# Interface edits in a minibinder against an AAA family ATPase

The target was an AAA family ATPase from Thalassobaculaceae.

Target sequence: MSGSPGFLVILGGLPGTGKSSIGRELAARMPAQYLRIDTIEGTLRRIRPELGDLRDSGYCIAYALAADNLRLGHSVIADSVNPIEITRSAWRDVAKQVDTDFIEIEIFCSSPDTHRRRVEERWRAHDGSGVPDWEAVRNRHYEPWDSATVRIDTADATPAACAETLIERLRTAQPTS

Starting minibinder sequence: MSAKKRRVIELAERLVDDPTDENLEAVVDAIRDYMGPKGSAKDQRQIRAAFKAGKKYISLFIYHFRR

Here is the predicted structure of the unmutated complex.
Amino acid sequence: MSGSPGFLVILGGLPGTGKSSIGRELAARMPAQYLRIDTIEGTLRRIRPELGDLRDSGYCIAYALAADNLRLGHSVIADSVNPIEITRSAWRDVAKQVDTDFIEIEIFCSSPDTHRRRVEERWRAHDGSGVPDWEAVRNRHYEPWDSATVRIDTADATPAACAETLIERLRTAQPTS
Amino acid sequence: MSAKKRRVIELAERLVDDPTDENLEAVVDAIRDYMGPKGSAKDQRQIRAAFKAGKKYISLFIYHFRR
Repeated sequence: MSGSPGFLVILGGLPGTGKSSIGRELAARMPAQYLRIDTIEGTLRRIRPELGDLRDSGYCIAYALAADNLRLGHSVIADSVNPIEITRSAWRDVAKQVDTDFIEIEIFCSSPDTHRRRVEERWRAHDGSGVPDWEAVRNRHYEPWDSATVRIDTADATPAACAETLIERLRTAQPTS
Repeated sequence: MSAKKRRVIELAERLVDDPTDENLEAVVDAIRDYMGPKGSAKDQRQIRAAFKAGKKYISLFIYHFRR
């Protein structure tokens, strides 16, 4: 029996907002397993290109791995866009099924110019491979996230600064966990 | 599984393969028929959001709906 229960950090936000950078910074500063759906899907496409459309495989694998770690008392940082309620409620259900706490954190960039610049810089840095261009991001369906208890604006802050803010909020929200 | 639940799943699988407004509305109608107008409102919103968000989210709707 673990002396310290784990909890699920549900990250969400559009590409180019700094979400994954913040997720990695959190994982470096707290004892948590970092699960990134894009890593699972990208790896499957690379090693099994004949599968074609992966459908919901990345999400289902991520849910199962998160549940395993939460049952062991490890915290999990779940990194995905989470654009609609179906994915958000599914993550909450993972925590509920294991009887662990969760927190929903929305990462956004309030400056359209900064957001576009970051998306375009990533596009160029990857030669357009494996990351979306600005049109794809701008047209991405993304619904308001009313249940997110923490919202972090990255327009004027570095990922490290955002991660420090998040660590402080996690400590005050769960002082004994 | 009930015949009405199977029909929702079959139509949603068709929507994955052929994402048209007509196929979306067929799923919505089947959901309403299975669960009733008040009982189905959440699932109707969810399948519409999944349709807008992309094929993988329609597949995820099916995964959760089947269970």

All structures were predicted, and every binding outcome was computed from them rather than measured.

## Trial 1. Gln46Gly + Ala49Phe + Ser59Asp

Predicted affinity fell sharply when the binder received Gln46Gly + Ala49Phe + Ser59Asp. Gln46 and Ala49, in helix 3, had rested against target Ile86 and Ile84, respectively, while Ser59, in helix 4, had hydrogen-bonded to target Arg55 and touched target Asp56. The variant could not be placed reliably. Crowding by phenylalanine or repulsion between the new aspartate and target Asp56 may have contributed. The starting sequence remained the working design.

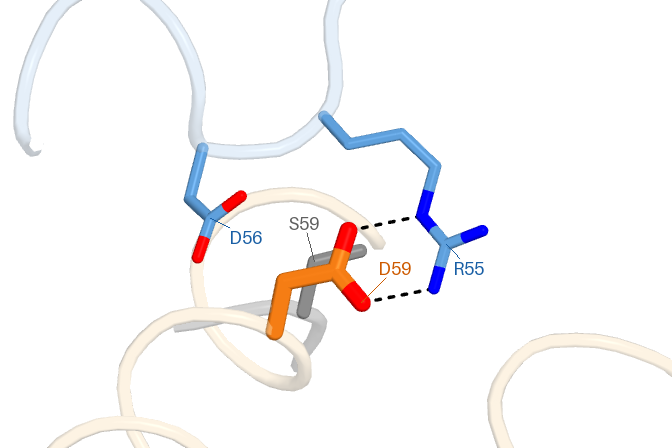
Ser59Asp is shown beside target Arg55 and Asp56, with the old side chain gray, the new one orange and target residues blue. Here and below, any dashes link polar atoms that lie close in one sampled model; the text follows the consensus of the predictions, so the two can differ.

## Trial 2. Gln46Met + Ala50Val + Lys52His

The helix 3 edits Gln46Met + Ala50Val + Lys52His ranked far below the working design. Gln46 had contacted target Ile86, Ala50 had grazed target Ile84 and Ile86, and Lys52 had lain against target His141. No dependable binding mode emerged, so the contacts could not identify the cause.

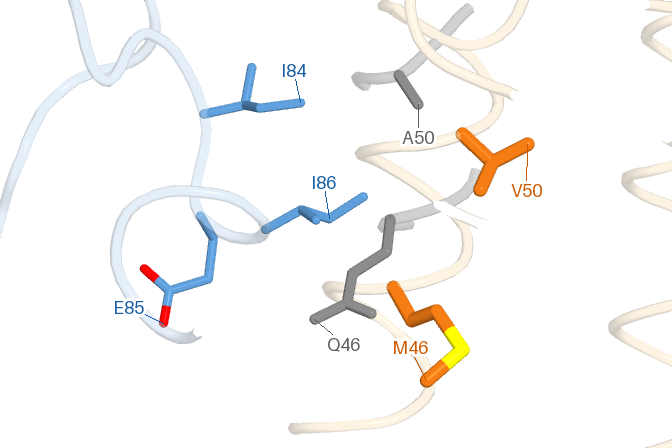
Gln46Met and Ala50Val are overlaid on the earlier pose near target Ile84, Glu85 and Ile86.

## Trial 3. Tyr57Ile + Phe61Ile

With Tyr57Ile + Phe61Ile, the modelled interaction became much weaker. From helix 4, Tyr57 had hydrogen-bonded to target Tyr59 and Arg140 while nestling among target Tyr59, Pro83, Ile84 and Thr87. Phe61 had leaned on target Ile86. Isoleucine offers neither a flat ring nor a hydroxyl, which may explain why the variant had no convincing placement.

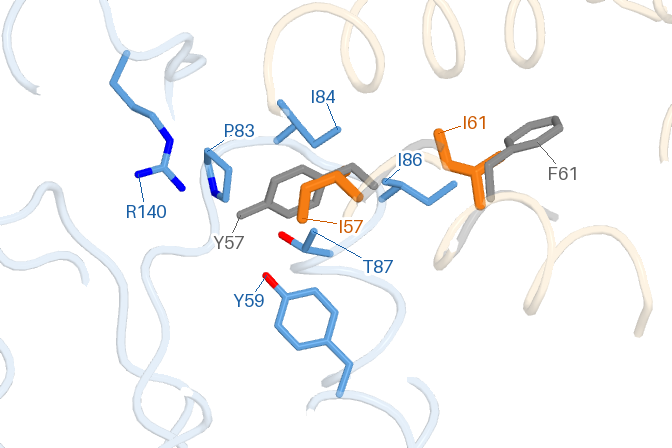
Tyr57Ile + Phe61Ile is shown with target Tyr59, Pro83, Ile84, Ile86, Thr87 and Arg140.

## Trial 4. Lys56Asp

Lys56Asp, a charge reversal in helix 4, raised predicted affinity. The lysine had formed a salt bridge with target Glu41 and packed against target Arg55 and Tyr59, but lay near the positive charge of target Arg45. Aspartate kept the Arg55 contact, lost the bridge and sat close to the acidic target residues Glu41 and Asp53. These contacts did not readily explain the gain, although removing a positive charge near the target's arginines may have outweighed the costs. The variant became the working design.

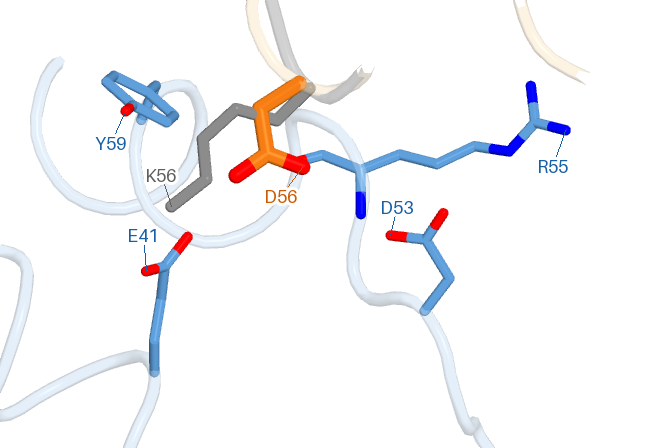
Lys56Asp is shown among target Glu41, Asp53, Arg55 and Tyr59.

## Trial 5. Lys52Leu + Ser59Ala + Tyr63Arg

The combination Lys52Leu + Ser59Ala + Tyr63Arg ranked higher and was carried forward. Leu52 preserved the contact with target His141, and Ala59 those with target Arg55 and Asp56. In helix 4, Arg63 met target Cys60 as the tyrosine had, and added a salt bridge to target Asp56. The binder's own Asp56 gained a hydrogen bond to target Tyr59 and was no longer close to target Asp53. The new charge pair plausibly helped, but no edit was tested alone.

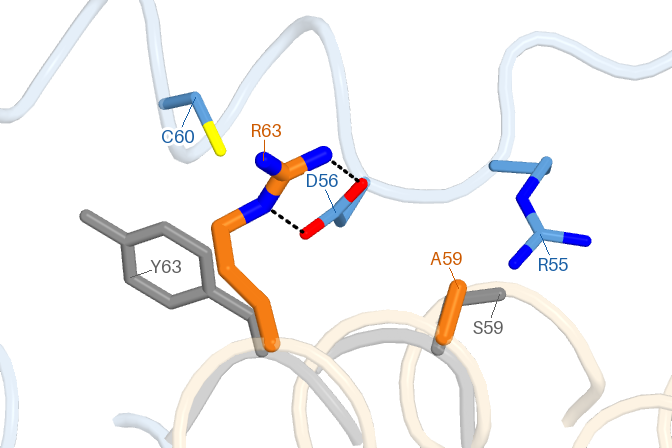
Ser59Ala and Tyr63Arg are shown with target Arg55, Asp56 and Cys60.

## Trial 6. Ala59Lys

The predicted effect of Ala59Lys was strongly negative. Like alanine, lysine lay against target Arg55 and Asp56, but it brought a positive charge next to the arginine. Binder Asp56 also lost its hydrogen bond and packing with target Tyr59 and again approached target Asp53. Repulsion and added bulk probably disturbed this patch, and Ala59 was retained.

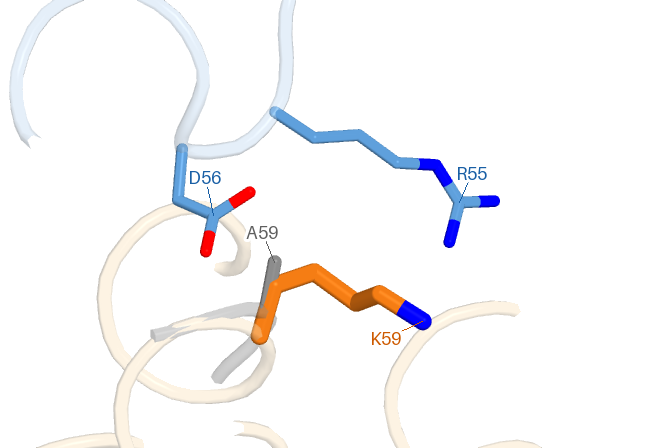
Ala59Lys is shown next to target Arg55 and Asp56.

## Trial 7. Leu52Gln + Leu60Lys

Predicted affinity was far lower with Leu52Gln + Leu60Lys. Leu52 had contacted target His141, and Leu60, in helix 4, had packed against target Asp56 and Thr87. Neither polar replacement held a consistent contact. The binder shifted, and its Asp56 and Tyr57 lost their packing against target Tyr59, with Asp56 also losing its hydrogen bond. One or both leucines likely helped seat the binder.

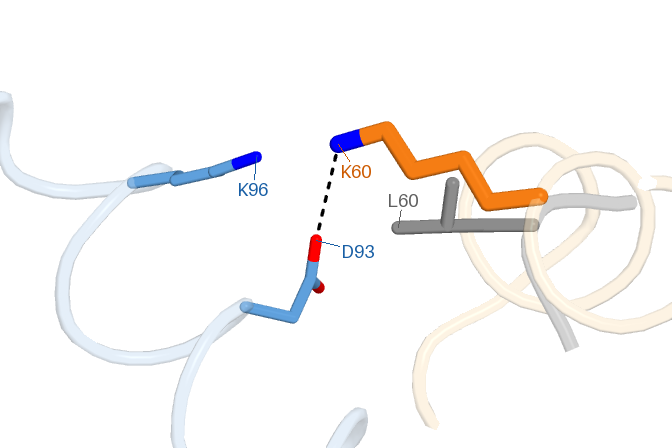
Leu60Lys is shown with target Asp93 and Lys96, with the old binder superimposed on the new pose.

## Trial 8. Gln46Asp + His64Leu

Gln46Asp + His64Leu strengthened the modelled interaction, and both edits entered the working design. Gln46 had by then only brushed target Ile86, and Asp46 had no persistent partner. Late in helix 4, His64 had made glancing contact with target Ile86 and Ala90, whereas Leu64 packed against Ile86. Binder Arg63 also gained packing with target Asp56. Better hydrophobic coverage of the isoleucine was a reasonable explanation, though Asp46 may also have contributed.

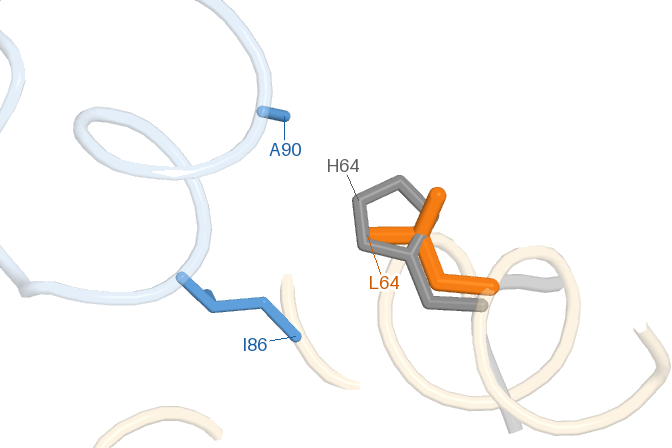
His64Leu is shown with target Ile86 and Ala90.

## Trial 9. Ala59Ser + Ile62Asp

After Ala59Ser + Ile62Asp, predicted affinity fell steeply. Ala59 had sat against target Arg55 and Asp56, while Ile62, a turn further along helix 4, had only skimmed Arg55. The variant's position on the target was uncertain. Because earlier designs had accommodated Ser59, Asp62 was the likelier cause, perhaps through an effect on the binder's fold.

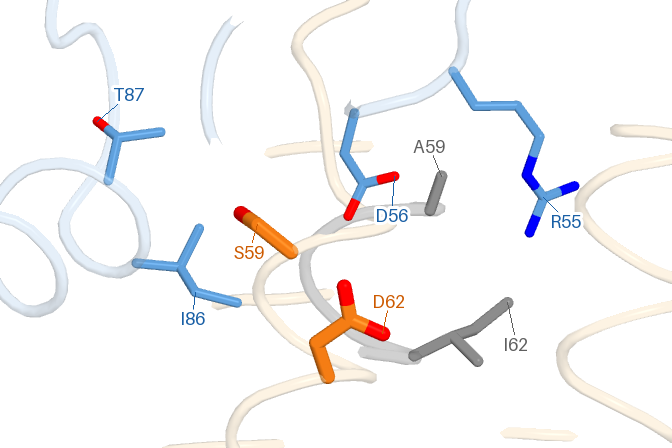
Ala59Ser + Ile62Asp is overlaid on the earlier pose with target Arg55, Asp56, Ile86 and Thr87.

## Trial 10. Lys55Arg + Asp56Glu

Lys55Arg + Asp56Glu left predicted affinity essentially unchanged. The salt bridge from Lys55, in helix 4, to target Asp53 gave way to a marginal contact. Glu56 still packed against target Arg55 and Tyr59 but avoided the like charge of target Glu41. Binder Phe61 and Leu64 lost their packing with target Ile86. Relief of repulsion may have offset the losses, and neither edit was adopted.

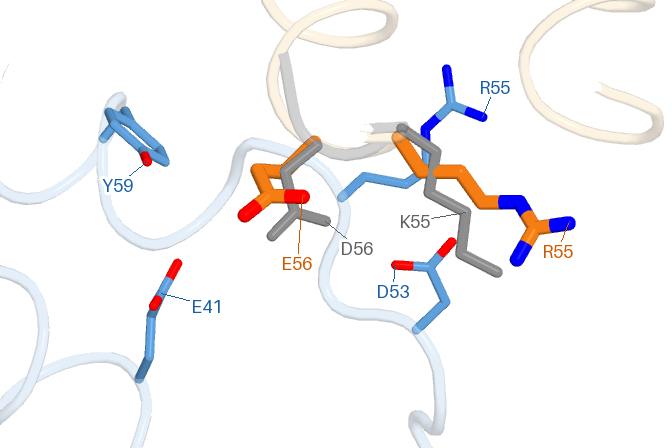
Lys55Arg + Asp56Glu is shown with target Glu41, Asp53, Arg55 and Tyr59.

## Trial 11. Tyr57Ser + Phe61Asp

The Tyr57Ser + Phe61Asp variant ranked much lower, and its modelled complex was unreliable. Serine was probably too short to reproduce the tyrosine's packing or its hydrogen bonds to target Tyr59 and Arg140. Aspartate, in turn, put a charge where a nonpolar ring had met target Ile86. Either change could have accounted for the result.

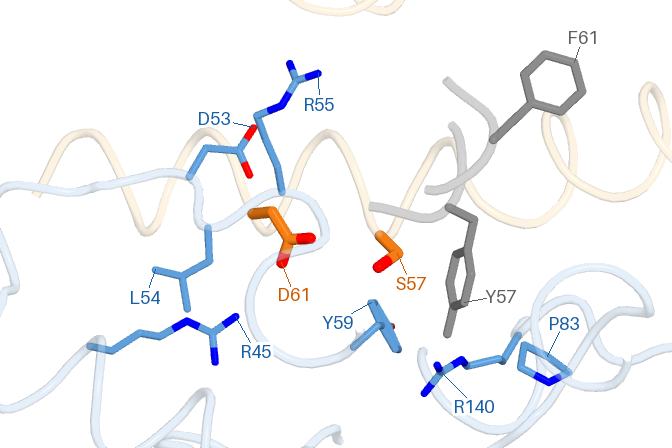
Tyr57Ser + Phe61Asp is overlaid on the earlier pose, with target residues including Arg55, Tyr59, Pro83 and Arg140.

## Trial 12. Tyr57Lys

Tyr57Lys alone made the modelled interaction far weaker and left no well-defined binding mode. This trial isolated the importance of the tyrosine. A flexible, charged lysine presumably could not replace the ring against target Pro83 and Ile84, and would have been a poor partner for target Arg140.

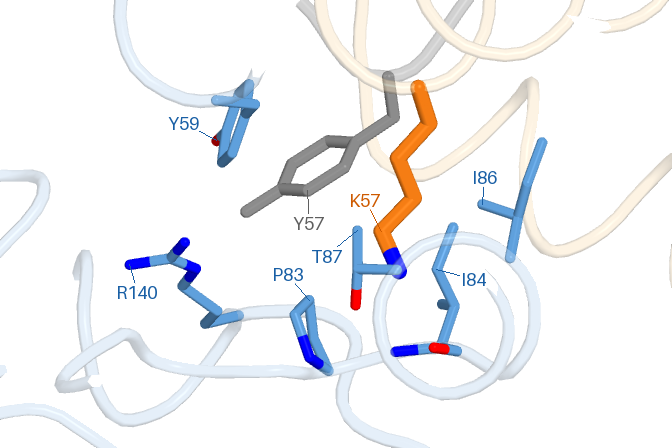
Tyr57Lys is superimposed on the earlier pose among target Tyr59, Pro83, Ile84, Ile86, Thr87 and Arg140.

## Trial 13. Val16Leu + Lys55Pro

Val16Leu + Lys55Pro had a negative predicted effect. In helix 1, Leu16 packed against target Arg55, which valine had only grazed, and that arginine's salt bridge moved from binder Glu13 to Asp17. Pro55 made no lasting contact, so the bridge to target Asp53 disappeared. This loss, or proline's constraint on the backbone, may have outweighed the added packing.

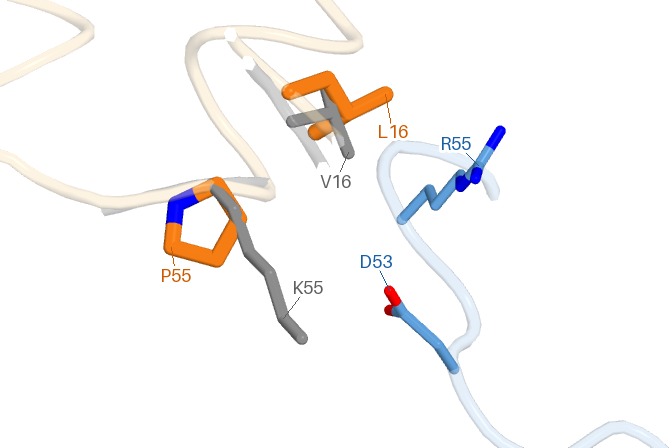
Val16Leu + Lys55Pro is shown with target Asp53 and Arg55.

## Trial 14. Asp56Glu + Leu60Pro

A large fall in predicted affinity followed Asp56Glu + Leu60Pro. Binder Asp56 had packed against target Arg55 and Tyr59, whereas Glu56 scarcely reached the arginine. Pro60 still touched target Asp56 but lost Thr87, and binder Tyr57 no longer packed against target Tyr59. Since Glu56 had been tolerated in trial 10, distortion of helix 4 by proline was the more probable cause.

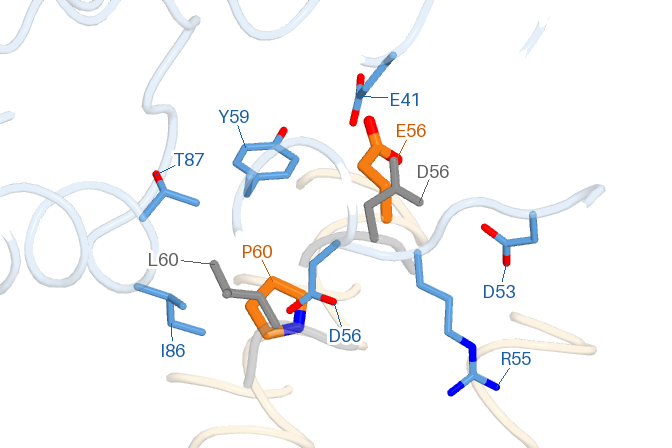
Asp56Glu + Leu60Pro is shown with target residues including Arg55, Asp56, Tyr59 and Thr87.

## Trial 15. Ala50Phe + Lys55Leu + Leu64Gln

With Ala50Phe + Lys55Leu + Leu64Gln, the binder ranked far lower and could not be positioned with confidence. The edits added bulk where Ala50 had lightly touched target Ile84, removed the charge paired with target Asp53, and made a partner of target Ile86 polar. Each was a plausible liability, but their effects could not be separated.

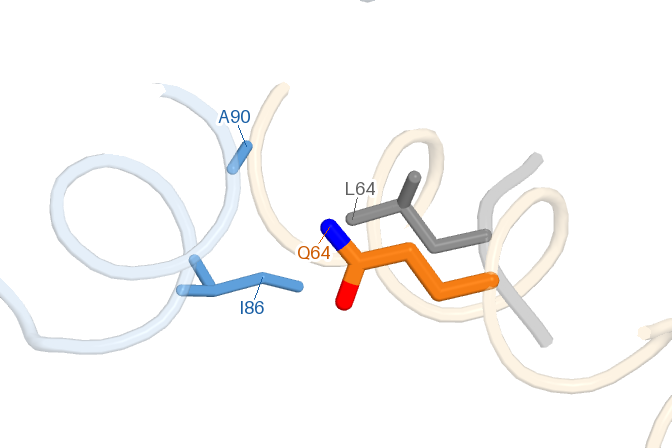
Leu64Gln is shown beside target Ile86 and Ala90.

## Trial 16. Ala49Pro + Phe61Leu + Ile62Gly

Ala49Pro + Phe61Leu + Ile62Gly greatly weakened the modelled interaction. Ala49 had rested on target Ile84 and Phe61 on target Ile86, with Ile62 at the fringe of target Arg55. No trustworthy arrangement was found for the variant. Proline and glycine may have destabilized helices 3 and 4, and losing the aromatic ring may have added to the cost.

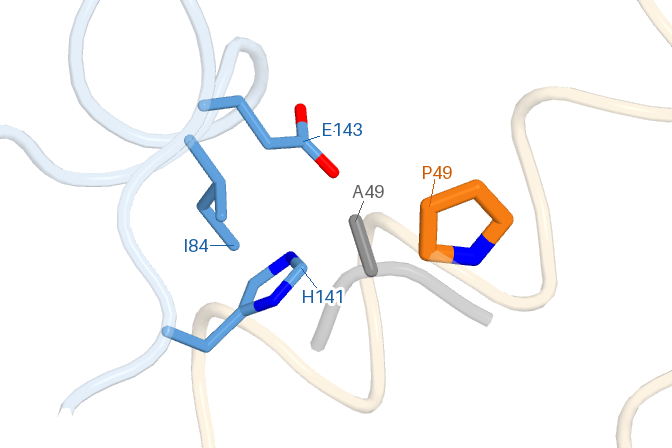
Ala49Pro is overlaid on the earlier pose near target Ile84, His141 and Glu143.

## Final design

The best design was the product of trial 8, carrying Gln46Asp + Lys52Leu + Lys56Asp + Ser59Ala + Tyr63Arg + His64Leu. It ranked far higher than the starting binder, and its interface was predicted with confidence.

Final sequence: MSAKKRRVIELAERLVDDPTDENLEAVVDAIRDYMGPKGSAKDQRDIRAAFLAGKDYIALFIRLFRR

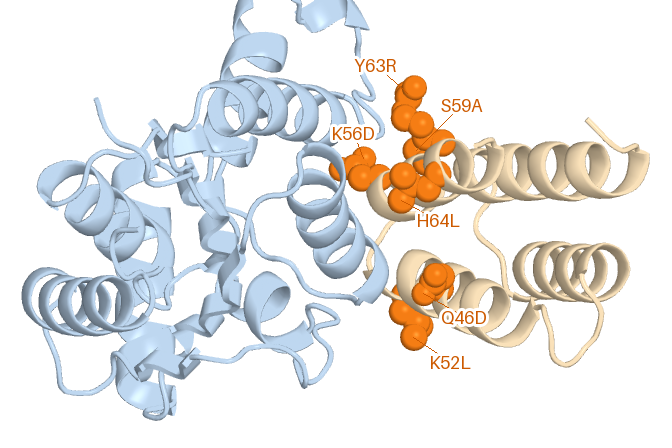
The whole final complex is shown with the target pale blue, the binder pale orange and side chains that differ from the start as orange spheres.

## What the predictions favored

The predictions favored an interface carried by binder helix 4, with tyrosine at position 57 supplying both ring packing and hydrogen bonds to target Tyr59 and Arg140. Nonpolar binder residues surrounded it: Ala49 and Ala53 against target Ile84, Leu52 against target His141, Leu60 against target Thr87, and Phe61 and Leu64 against target Ile86.

Along the target's charged loop, the favored design paired binder Glu13 with target Arg55, binder Lys55 with target Asp53, and binder Arg63 with target Asp56. Single edits supported aspartate over lysine at binder position 56 and small, neutral alanine over lysine at 59. Apart from these and Tyr57, the preferences rested on contacts and combined edits and were less certain.

The predictions argued against replacing Tyr57 or placing lysine against target Arg55. More tentatively, they disfavored polar substitutes for the binder's hydrophobic residues, larger side chains at positions 49 and 50, and proline or glycine in the contacting helices.